# Editing an antibody Fv against a KTSC domain

An arginine on one of the target's helices is the most distinctive residue of this site, a positive charge among histidine, tyrosine and aliphatic side chains. The target is a KTSC domain-containing protein, and the binder is an antibody Fv.

Target sequence: MERTAVRSSHVRSVGYAGGILEVEFHNGSVYQYRGVPVHVYTRLVSAPSKGTYLDRAVKGIYAYSRVR

Starting design: VH: EVQLQQSGAELVKAGASVKLSCPASGLTFTNSDSHWVKQRPEQGLEWIGRINPNFGQKKFDPKFQGKATITADTSSNTAYLQLSSLTSEDTAVYYCARDSSVGMGYWGQGTTLTVSS VL: DIQMTQSSSSFSVSLGDRVTITCKATEDLALFDAWYQQKPGSAPRLLISGTNKLATGVPSRFSGSGSGKDYTLSITSLQTEDVATYYCQQDHLGLATFGGGTKLEIK

Predicted complex (target, then binder):
């Protein structure tokens, strides 16, 4: 999945395709979250704190897999 | 052009159940959650819940757990709201909405539900 | 869960006025989700996405601002078609929450 780099202390890059949100963290891990609405991706990219938004709107809500 | 063509008005007895439908056209099913929103006469909007039609994930406002069931049929691009054990408190207009990339960007015209004794 | 409070349920306004509608969340928001406009007899319409991004076709006299718990919608030079009810909304932990609404009425 193609990802876009972002400014964040925890998140290196994010990508979105086909209802799947992919997040690369600075520690090198990559997670895919499934069934994520496209507007959640839009909000994440524009959020002042991407780590905070991810914790509040993505983690623990959508099923996920670690893919790296 | 996206259109949400909600089912027509319903008059239903208290204690019964009802199932409202919201077929959509002009919208691909991917990345677009279906939402249901309640509006009682002269009151504000109450979000009921959402479903991701491709992945089947659902979320409900706690006030509607046990009252509302949301389903989707991907083959017909239709979302459904089922309400159980109807009371006069369920008399309202029910809107369906679909996500765009910027929020709930597509709305149906609403279905009026009247619950009679 | 997060509650959204709109402090005024209605405003009496005049054409040409500057109107400011406020919305307060019970907790700090990572990002405010949206403002919706609803005219009598019609479905709601997405007006502002996020804190300040106008939806397609929304006139520039509308603007949004805010941070933390406090958010505002402003209308400059109010026009007849702006007579409506305005709802703030946030999406937190997968739950969407609307404010109680603020109705604009012409004097």
């Amino acid at each position: 999945m193609e990802r876009t780099a972002v400014r964040s202390s925890h998140v290196r890059s994010v990508g979105y395709a086909g209802g799947i949100l992919e997040v690369e963290f600075h520690n090198g891990s990559v997670y895919q979250y499934r069934g994520v609405p496209v507007h959640v991706y839009t909000r994440l990219v524009s959020a002042p704190s991407k780590g905070t938004y991810l914790d509040r709107a993505v983690k623990g809500i959508y099923a996920y897999s670690r893919v790296r | 052009e996206v259109q949400l063509q909600q089912s027509g008005a319903e008059l239903v007895k208290a204690g019964a159940s009802v199932k409202l439908s919201c077929p959509a056209s002009g919208l691909t099913f991917t990345n677009s959650d279906s939402h249901w929103v309640k509006q009682r006469p002269e009151q504000g909007l109450e979000w009921i819940g959402r479903i991701n039609p491709n992945f089947g994930q659902k979320k409900f406002d706690p006030k509607f757990q046990g009252k509302a069931t949301i389903t989707a049929d991907t083959s017909s691009n239709t979302a459904y709201l089922q309400l159980s054990s109807l009371t006069s408190e369920d008399t309202a207009v029910y809107y369906c909405a679909r996500d765009s990339s910027v929020g709930m960007g597509y709305w149906g015209q609403g279905t009026t539900l009247t619950v009679s004794s | 869960d997060i509650q959204m409070t709109q402090s005024s349920s209605s405003f009496s306004v005049s054409l040409g006025d500057r109107v400011t509608i406020t919305c307060k969340a019970t907790e700090d928001l990572a990002l405010f989700d949206a403002w919706y406009q609803q005219k009598p007899g019609s479905a709601p319409r997405l007006l502002i996405s996020g804190t300040n991004k106008l939806a397609t076709g929304v006139p520039s006299r509308f603007s949004g601002s805010g941070s933390g718990k406090d958010y505002t919608l402003s209308i400059t030079s109010l026009q007849t078609e702006d007579v409506a009810t305005y709802y703030c909304q946030q999406d937190h932990l997968g739950l969407a929450t609307f404010g109680g609404g603020t109705k604009l009425e012409i004097k």

None of these antibodies has been made or assayed, so every structure and outcome is a computed prediction. HC and LC mark the binder's heavy and light chains, numbered sequentially along each, and residues without a prefix belong to the target. Each trial is compared with the best design so far, the parent.

The arginine is R43, initially held by LC D33, LC S49 and the HC V102 backbone. CDR-H3 lies along the same helix, at V38, H39 and T42. CDR-H2 covers G19, I20, R34 and G35, while the light chain reaches T52, Y53, R56 and I61.

## Trial 1: HC D33A, S101D, V102L and LC H92L

With HC D33A, S101D, V102L and LC H92L, the Fv is predicted to bind worse. In the parent, HC D33 rests on P37, HC S101 touches V38, and LC H92 lies against R56. The backbones of HC S101 and V102 hydrogen-bond to T42 and R43. Trimming the P37 contact or putting a charge beside V38 could be costly, but the variant has no reliable pose to check either idea against.

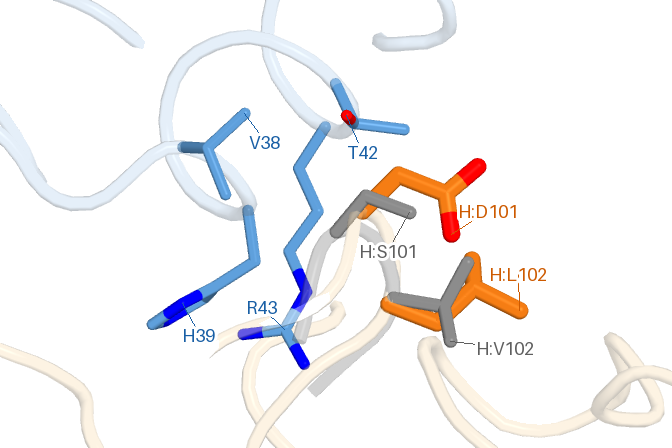
HC S101D and V102L near V38, H39, T42 and R43, with old side chains in gray, new ones in orange and target residues in blue. In every panel, a dashed line is a polar contact in that particular model; the discussion ignores those that don't recur across predictions.

## Trial 2: LC D33Y

LC D33Y lowers the predicted affinity. The CDR-L1 aspartate forms a salt bridge and a backbone hydrogen bond with R43. Tyrosine removes the complementary charge and needs much more room. Either could matter, though the variant cannot be placed with confidence.

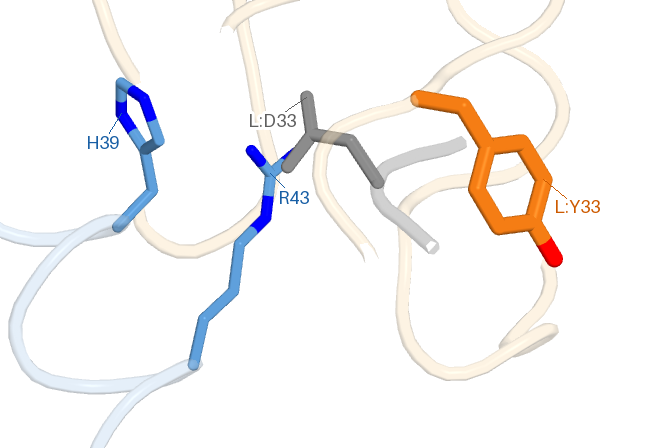
LC D33Y beside H39 and R43.

## Trial 3: HC N52T and V102Q

The pair HC N52T and V102Q is predicted to bind worse. HC N52 sits on G35 and hydrogen-bonds to its backbone, which the shorter threonine may not reach. HC V102 holds R43 through its main chain, so glutamine's effect is less obvious. The new pose is uncertain, and the edits cannot be separated.

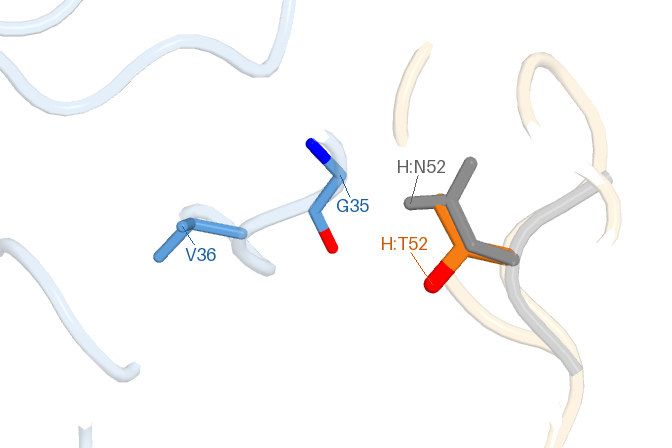
HC N52T near G35 and V36, with the variant laid onto the parent's pose.

## Trial 4: HC N31R, S100G, S101H and LC A30F

Predicted affinity is far lower with HC N31R, S100G, S101H and LC A30F. Three small or medium residues grow: HC N31, which bonds to the G19 backbone, HC S101 against V38, and LC A30 against T52 and Y53. HC S100, which only grazes V38 and H39, becomes a flexible glycine. Crowding and a looser CDR-H3 are plausible, but no dependable pose emerges.

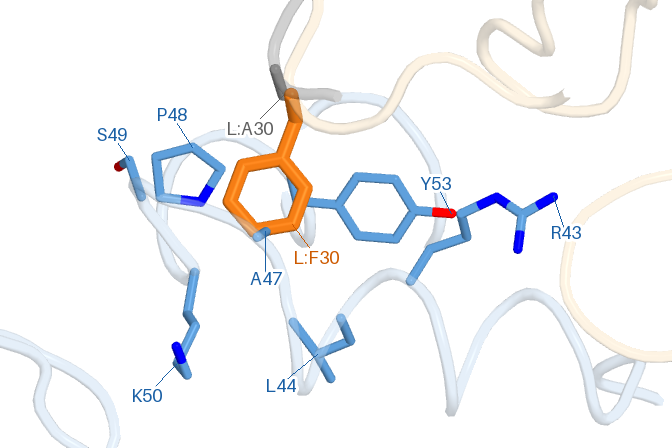
LC A30F near R43, P48 and Y53, with the variant superimposed on the parent's pose.

## Trial 5: HC F55Y, Q57I and LC H92K, L93K

Combining HC F55Y and Q57I with LC H92K and L93K gives a lower predicted affinity. HC F55 covers G19, I20, R34 and G35, while HC Q57 is peripheral. LC H92 leans on R56, and LC L93 contacts I61 and bonds to R56, backbone to backbone. Two lysines near that arginine might be repelled, although the variant's contacts are unresolved.

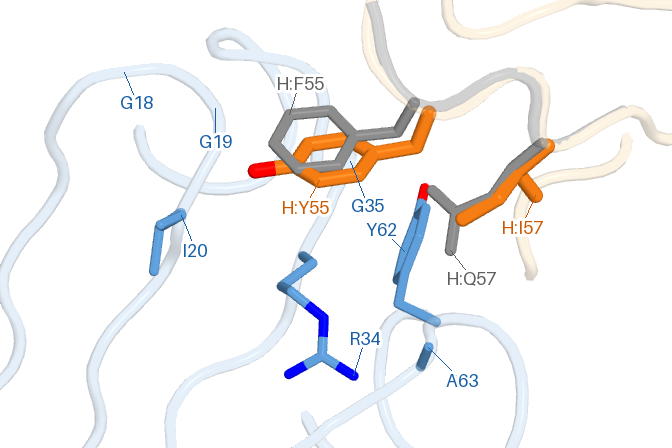
HC F55Y and Q57I near G19, I20, R34, G35 and Y62, overlaid on the parent's pose.

## Trial 6: HC F55M, G103P and LC L31P, L93V

The variant carrying HC F55M, G103P and LC L31P, L93V is predicted to bind far worse. HC F55 loses the ring that covers G19 and I20, and LC L93 shortens beside I61. Prolines replace HC G103, close to H39 and R43, and LC L31, which lies on R43 and Y53. They could distort both loops, but without a trustworthy pose that remains conjecture.

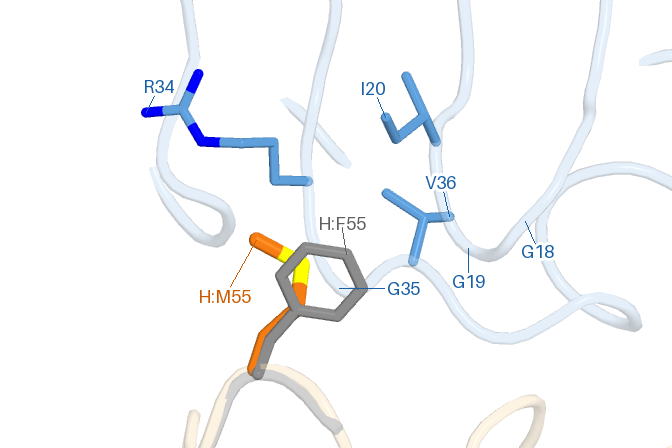
HC F55M near G19, I20, R34 and G35, with the variant placed in the parent's pose.

## Trial 7: HC N31R, S101Q and LC D28H, L93F

HC N31R and S101Q with LC D28H and L93F sharply lower the predicted affinity. Larger side chains replace HC N31 at G19, HC S101 at V38 and LC L93 at I61. LC D28, whose backbone bonds to R56, gives up a negative charge near that arginine. The pose is again unreliable. HC N31R has now accompanied two large drops, but always alongside other edits.

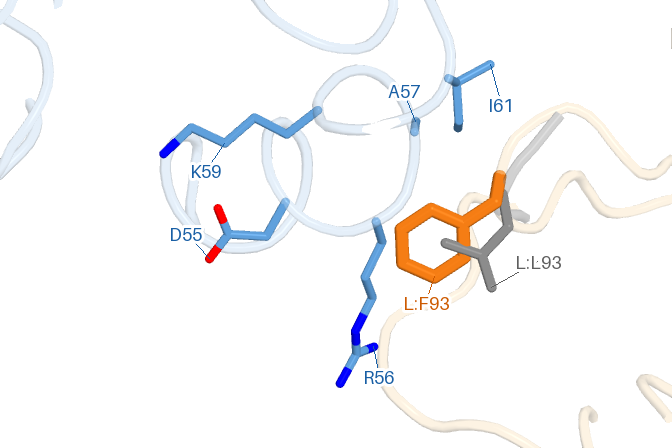
LC L93F near R56, A57 and I61, superimposed on the parent's pose.

## Trial 8: HC D99E

HC D99E leaves the predicted affinity about the same. The longer acid keeps the hydrogen bond to H39 and adds packing against it. Meanwhile, LC A30 loses T52 and Y53, and LC H92 loses R56, so gains and losses may cancel. The parent keeps its aspartate.

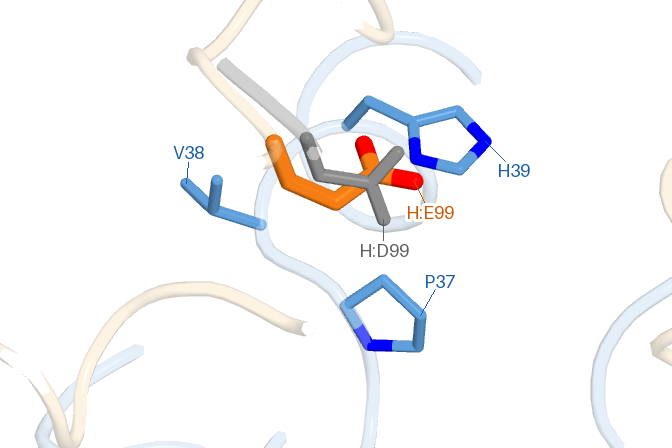
HC D99E beside P37, V38 and H39.

## Trial 9: HC S100T and LC T51A

With HC S100T and LC T51A, the design is predicted to bind better, and both edits carry forward. The serine only brushed V38 and H39, whereas the threonine makes a backbone-to-backbone hydrogen bond with H39. LC residue 51 has no steady contact before or after.

Elsewhere, HC R50 gains P37 and a hydrogen bond to Y62, and HC K59 bonds to the I61 backbone. HC N52 loses its bond to G35, and LC A30 leaves T52 and Y53. The branched threonine may steady CDR-H3, but neither edit is tried alone.

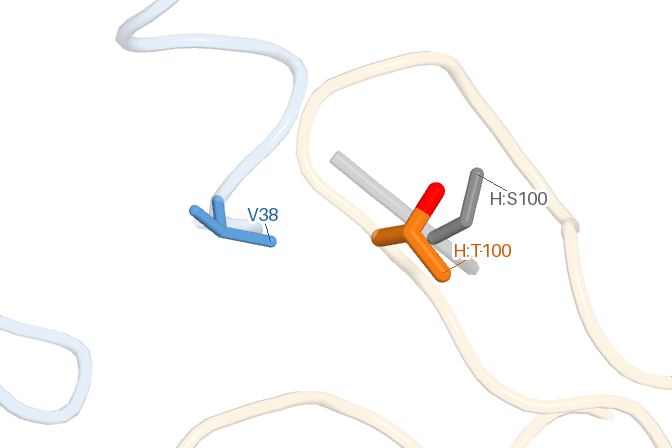
HC S100T next to V38.

## Trial 10: LC G94V

Predicted affinity falls steeply with LC G94V, and the pose becomes uncertain. This CDR-L3 glycine only skims I61 and Y62, so it has little contact to lose. More likely, valine lacks room or cannot adopt the backbone shape that glycine allows.

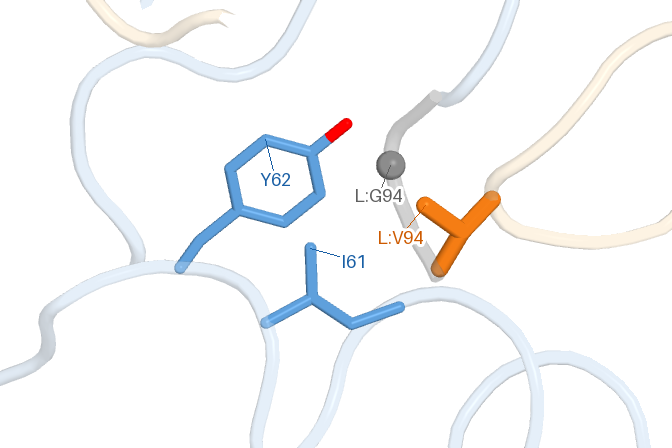
LC G94V near I61 and Y62.

## Trial 11: LC D33Y

On the current parent, LC D33Y is predicted to bind far worse. Here the aspartate hydrogen-bonds to H39 as well as holding R43 by a salt bridge and a backbone bond. The tyrosine variant has no convincing pose, but two drops from this single edit suggest that a small acid suits the position better than a bulky ring.

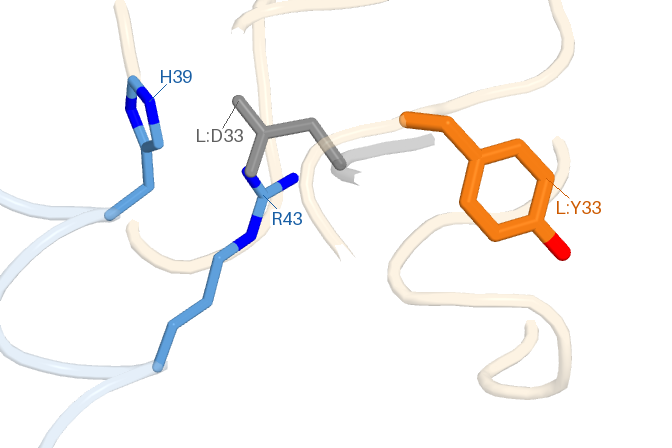
LC D33Y alongside H39 and R43.

## Trial 12: HC S101P

HC S101P is predicted to bind far better and becomes the parent. The serine it replaces offers only a backbone hydrogen bond to T42. Proline keeps that bond and packs against V38, and HC N54 gains contact with G18. A compact, nonpolar ring suits a valine neighbour and probably stiffens CDR-H3 in a useful shape. The aspartate, histidine and glutamine tried here in combinations offer no such restraint.

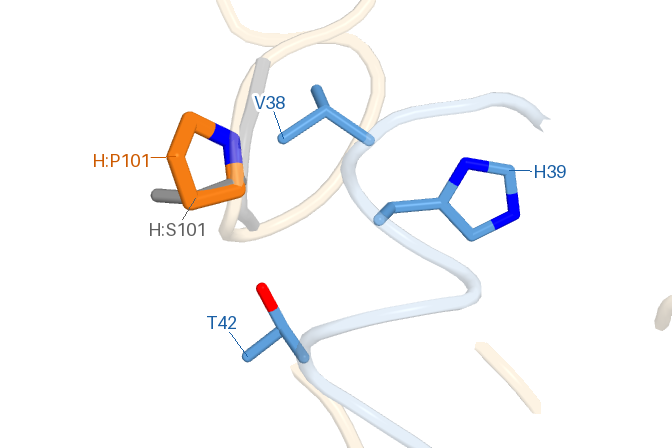
HC S101P by V38, H39 and T42.

## Trial 13: HC T100N, P101G and LC L29I, L93R

Together, HC T100N, P101G and LC L29I, L93R give a much lower predicted affinity. HC G101 keeps the T42 bond but loses V38, and HC N100 lacks even the light touch on V38 and H39 that threonine has in this parent. LC I29 loses R56, while LC R93 contacts I61 more fully than leucine does.

LC D28 gains a salt bridge to R56, and LC F32 meets R43 and Y53. However, hydrogen bonds from HC R50, K59 and D99 to Y62, I61 and V38, respectively, disappear. Given trial 12, removing the proline is a likely contributor.

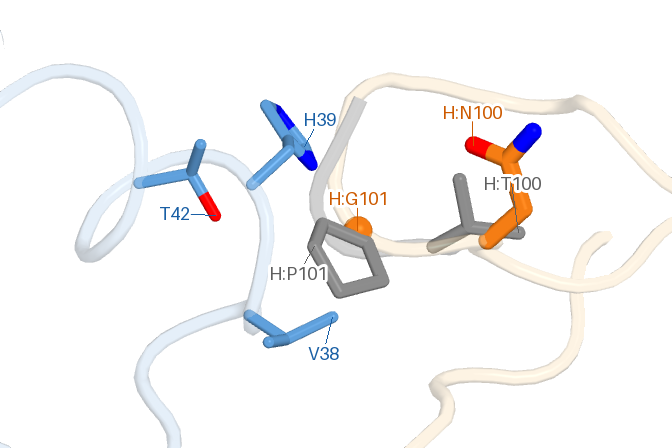
HC P101G and T100N near V38, H39 and T42.

## Trial 14: HC Q57I, V102L and LC A30M, F32D

Predicted affinity is higher with HC Q57I, V102L and LC A30M, F32D, and all four are kept. In the parent, neither LC A30 nor LC F32 steadily touches the target. Now the long LC M30 reaches T52, Y53 and R56, while LC D32 forms a salt bridge with R43 and both packs on and hydrogen-bonds to Y53. HC L102 retains the backbone bond to R43, and HC I57 remains peripheral.

LC D91 gains packing on H39 and its own salt bridge to R43, and LC L31 meets P48. The HC R50 bond to Y62, the HC K59 bond to I61 and the LC L29 contact with R56 are lost. CDR-L1 offers the most visible explanation, though no edit is isolated. Both HC edits appeared earlier in combinations predicted to bind worse, so a group's result says little about each member.

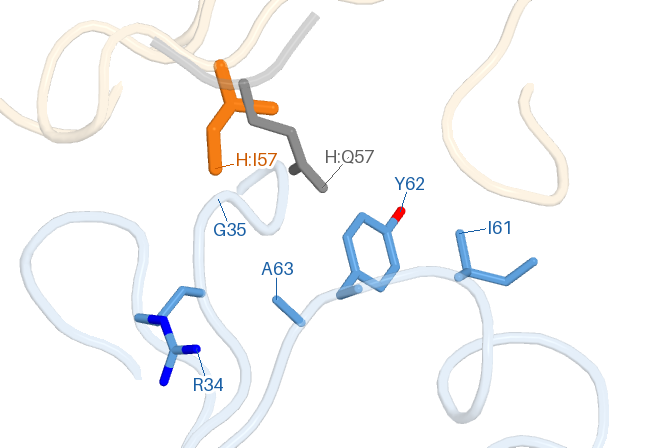
HC Q57I near R34, G35, I61, Y62 and A63.

## Trial 15: HC D33S

HC D33S alone is predicted to bind far worse. The CDR-H1 aspartate packs on P37, which serine hardly reaches. Although LC D91 gains a hydrogen bond to H39, HC L102 loses its bond to R43, LC G94 its bond to Y62, and LC L93 its contact with A57. The aspartate may therefore help seat the whole Fv, which would also fit the alanine in trial 1.

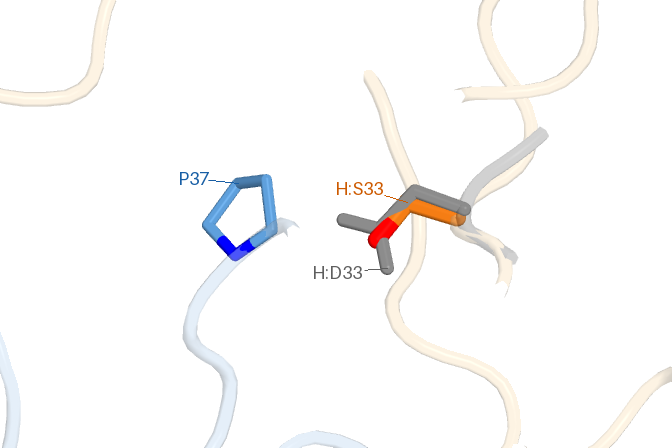
HC D33S beside P37.

## Trial 16: HC R50T, F55I and LC L31V, D33E

The set HC R50T, F55I and LC L31V, D33E lowers the predicted affinity. Three shortened side chains each lose a partner: HC T50 leaves P37, HC I55 leaves I20 while keeping G19 and R34, and LC V31 leaves P48. LC D33 only grazes R43 in this parent, as does glutamate.

HC I57 gains R34, and HC K59 gains G35 and Y62, but the contacts of HC D33 with P37, HC N52 with G35 and HC L102 with R43 vanish. Thinner packing, especially around P37, is a reasonable reading.

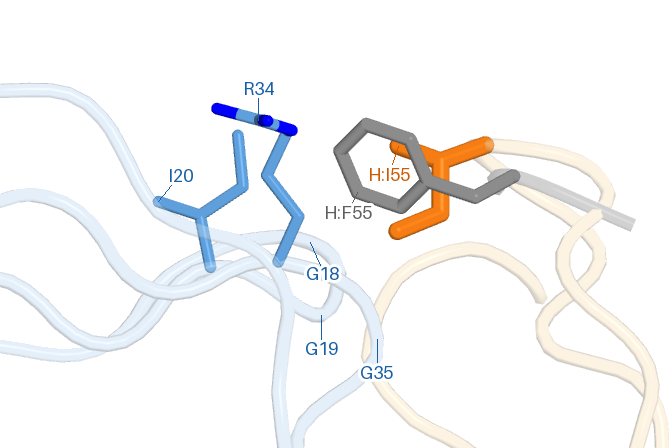
HC F55I near G18, G19, I20, R34 and G35.

## Trial 17: LC D33M and G50L

With LC D33M and G50L, the Fv is predicted to bind much worse. Both original residues sit at the edge of R43. Methionine makes no steady contact, while leucine presses against the arginine. R43 loses its hydrogen bonds to LC S49 and HC L102, and LC L31 leaves P48, though LC D91 gains a bond to H39. Nonpolar bulk probably disrupts the polar pocket around R43.

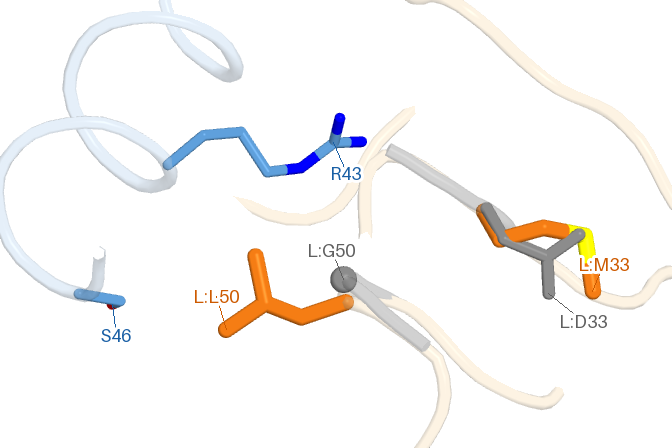
LC G50L and D33M near R43 and S46.

## The resulting design

The best design is the one from trial 14, which is predicted to bind far better than the start and has a confidently modelled interface. It carries HC Q57I, S100T, S101P and V102L, with LC A30M, F32D and T51A.

Final design: VH: EVQLQQSGAELVKAGASVKLSCPASGLTFTNSDSHWVKQRPEQGLEWIGRINPNFGIKKFDPKFQGKATITADTSSNTAYLQLSSLTSEDTAVYYCARDTPLGMGYWGQGTTLTVSS VL: DIQMTQSSSSFSVSLGDRVTITCKATEDLMLDDAWYQQKPGSAPRLLISGANKLATGVPSRFSGSGSGKDYTLSITSLQTEDVATYYCQQDHLGLATFGGGTKLEIK

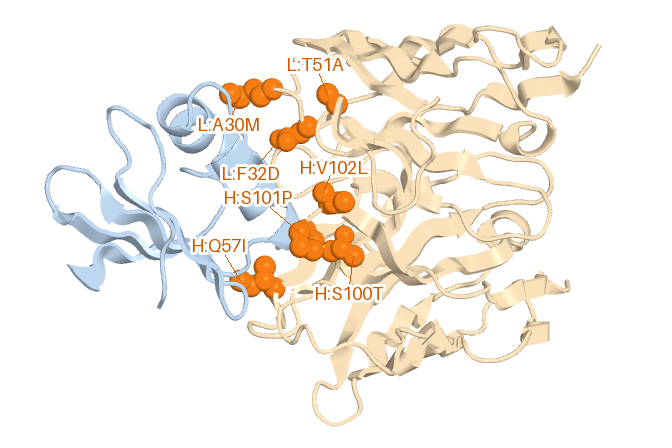
The whole final complex, with the target in pale blue, the binder in pale orange and side chains that differ from the start as orange spheres.

## What this target wants from a binder

The predictions favor an acidic, polar pocket for R43, with salt bridges from LC D32 and D91 and hydrogen bonds from LC S49 and the HC L102 backbone. Along that helix, they favor proline at HC 101 against V38 and T42, the clearest gain from a single edit. Either acid at HC 99 can hydrogen-bond to H39.

Around this centre, the models favor side chains long enough to pack: HC D33 and R50 on P37, HC F55 over G19, I20 and R34, LC M30 on T52, Y53 and R56, and LC L93 on A57 and I61. Most of these preferences rest on grouped edits and are less certain.

Single edits argue against shortening HC D33 to serine, putting tyrosine at LC 33, or replacing LC G94 with valine beside I61 and Y62. More tentatively, the predictions disfavor nonpolar bulk next to R43, lysines near R56 and a flexible glycine at HC 101.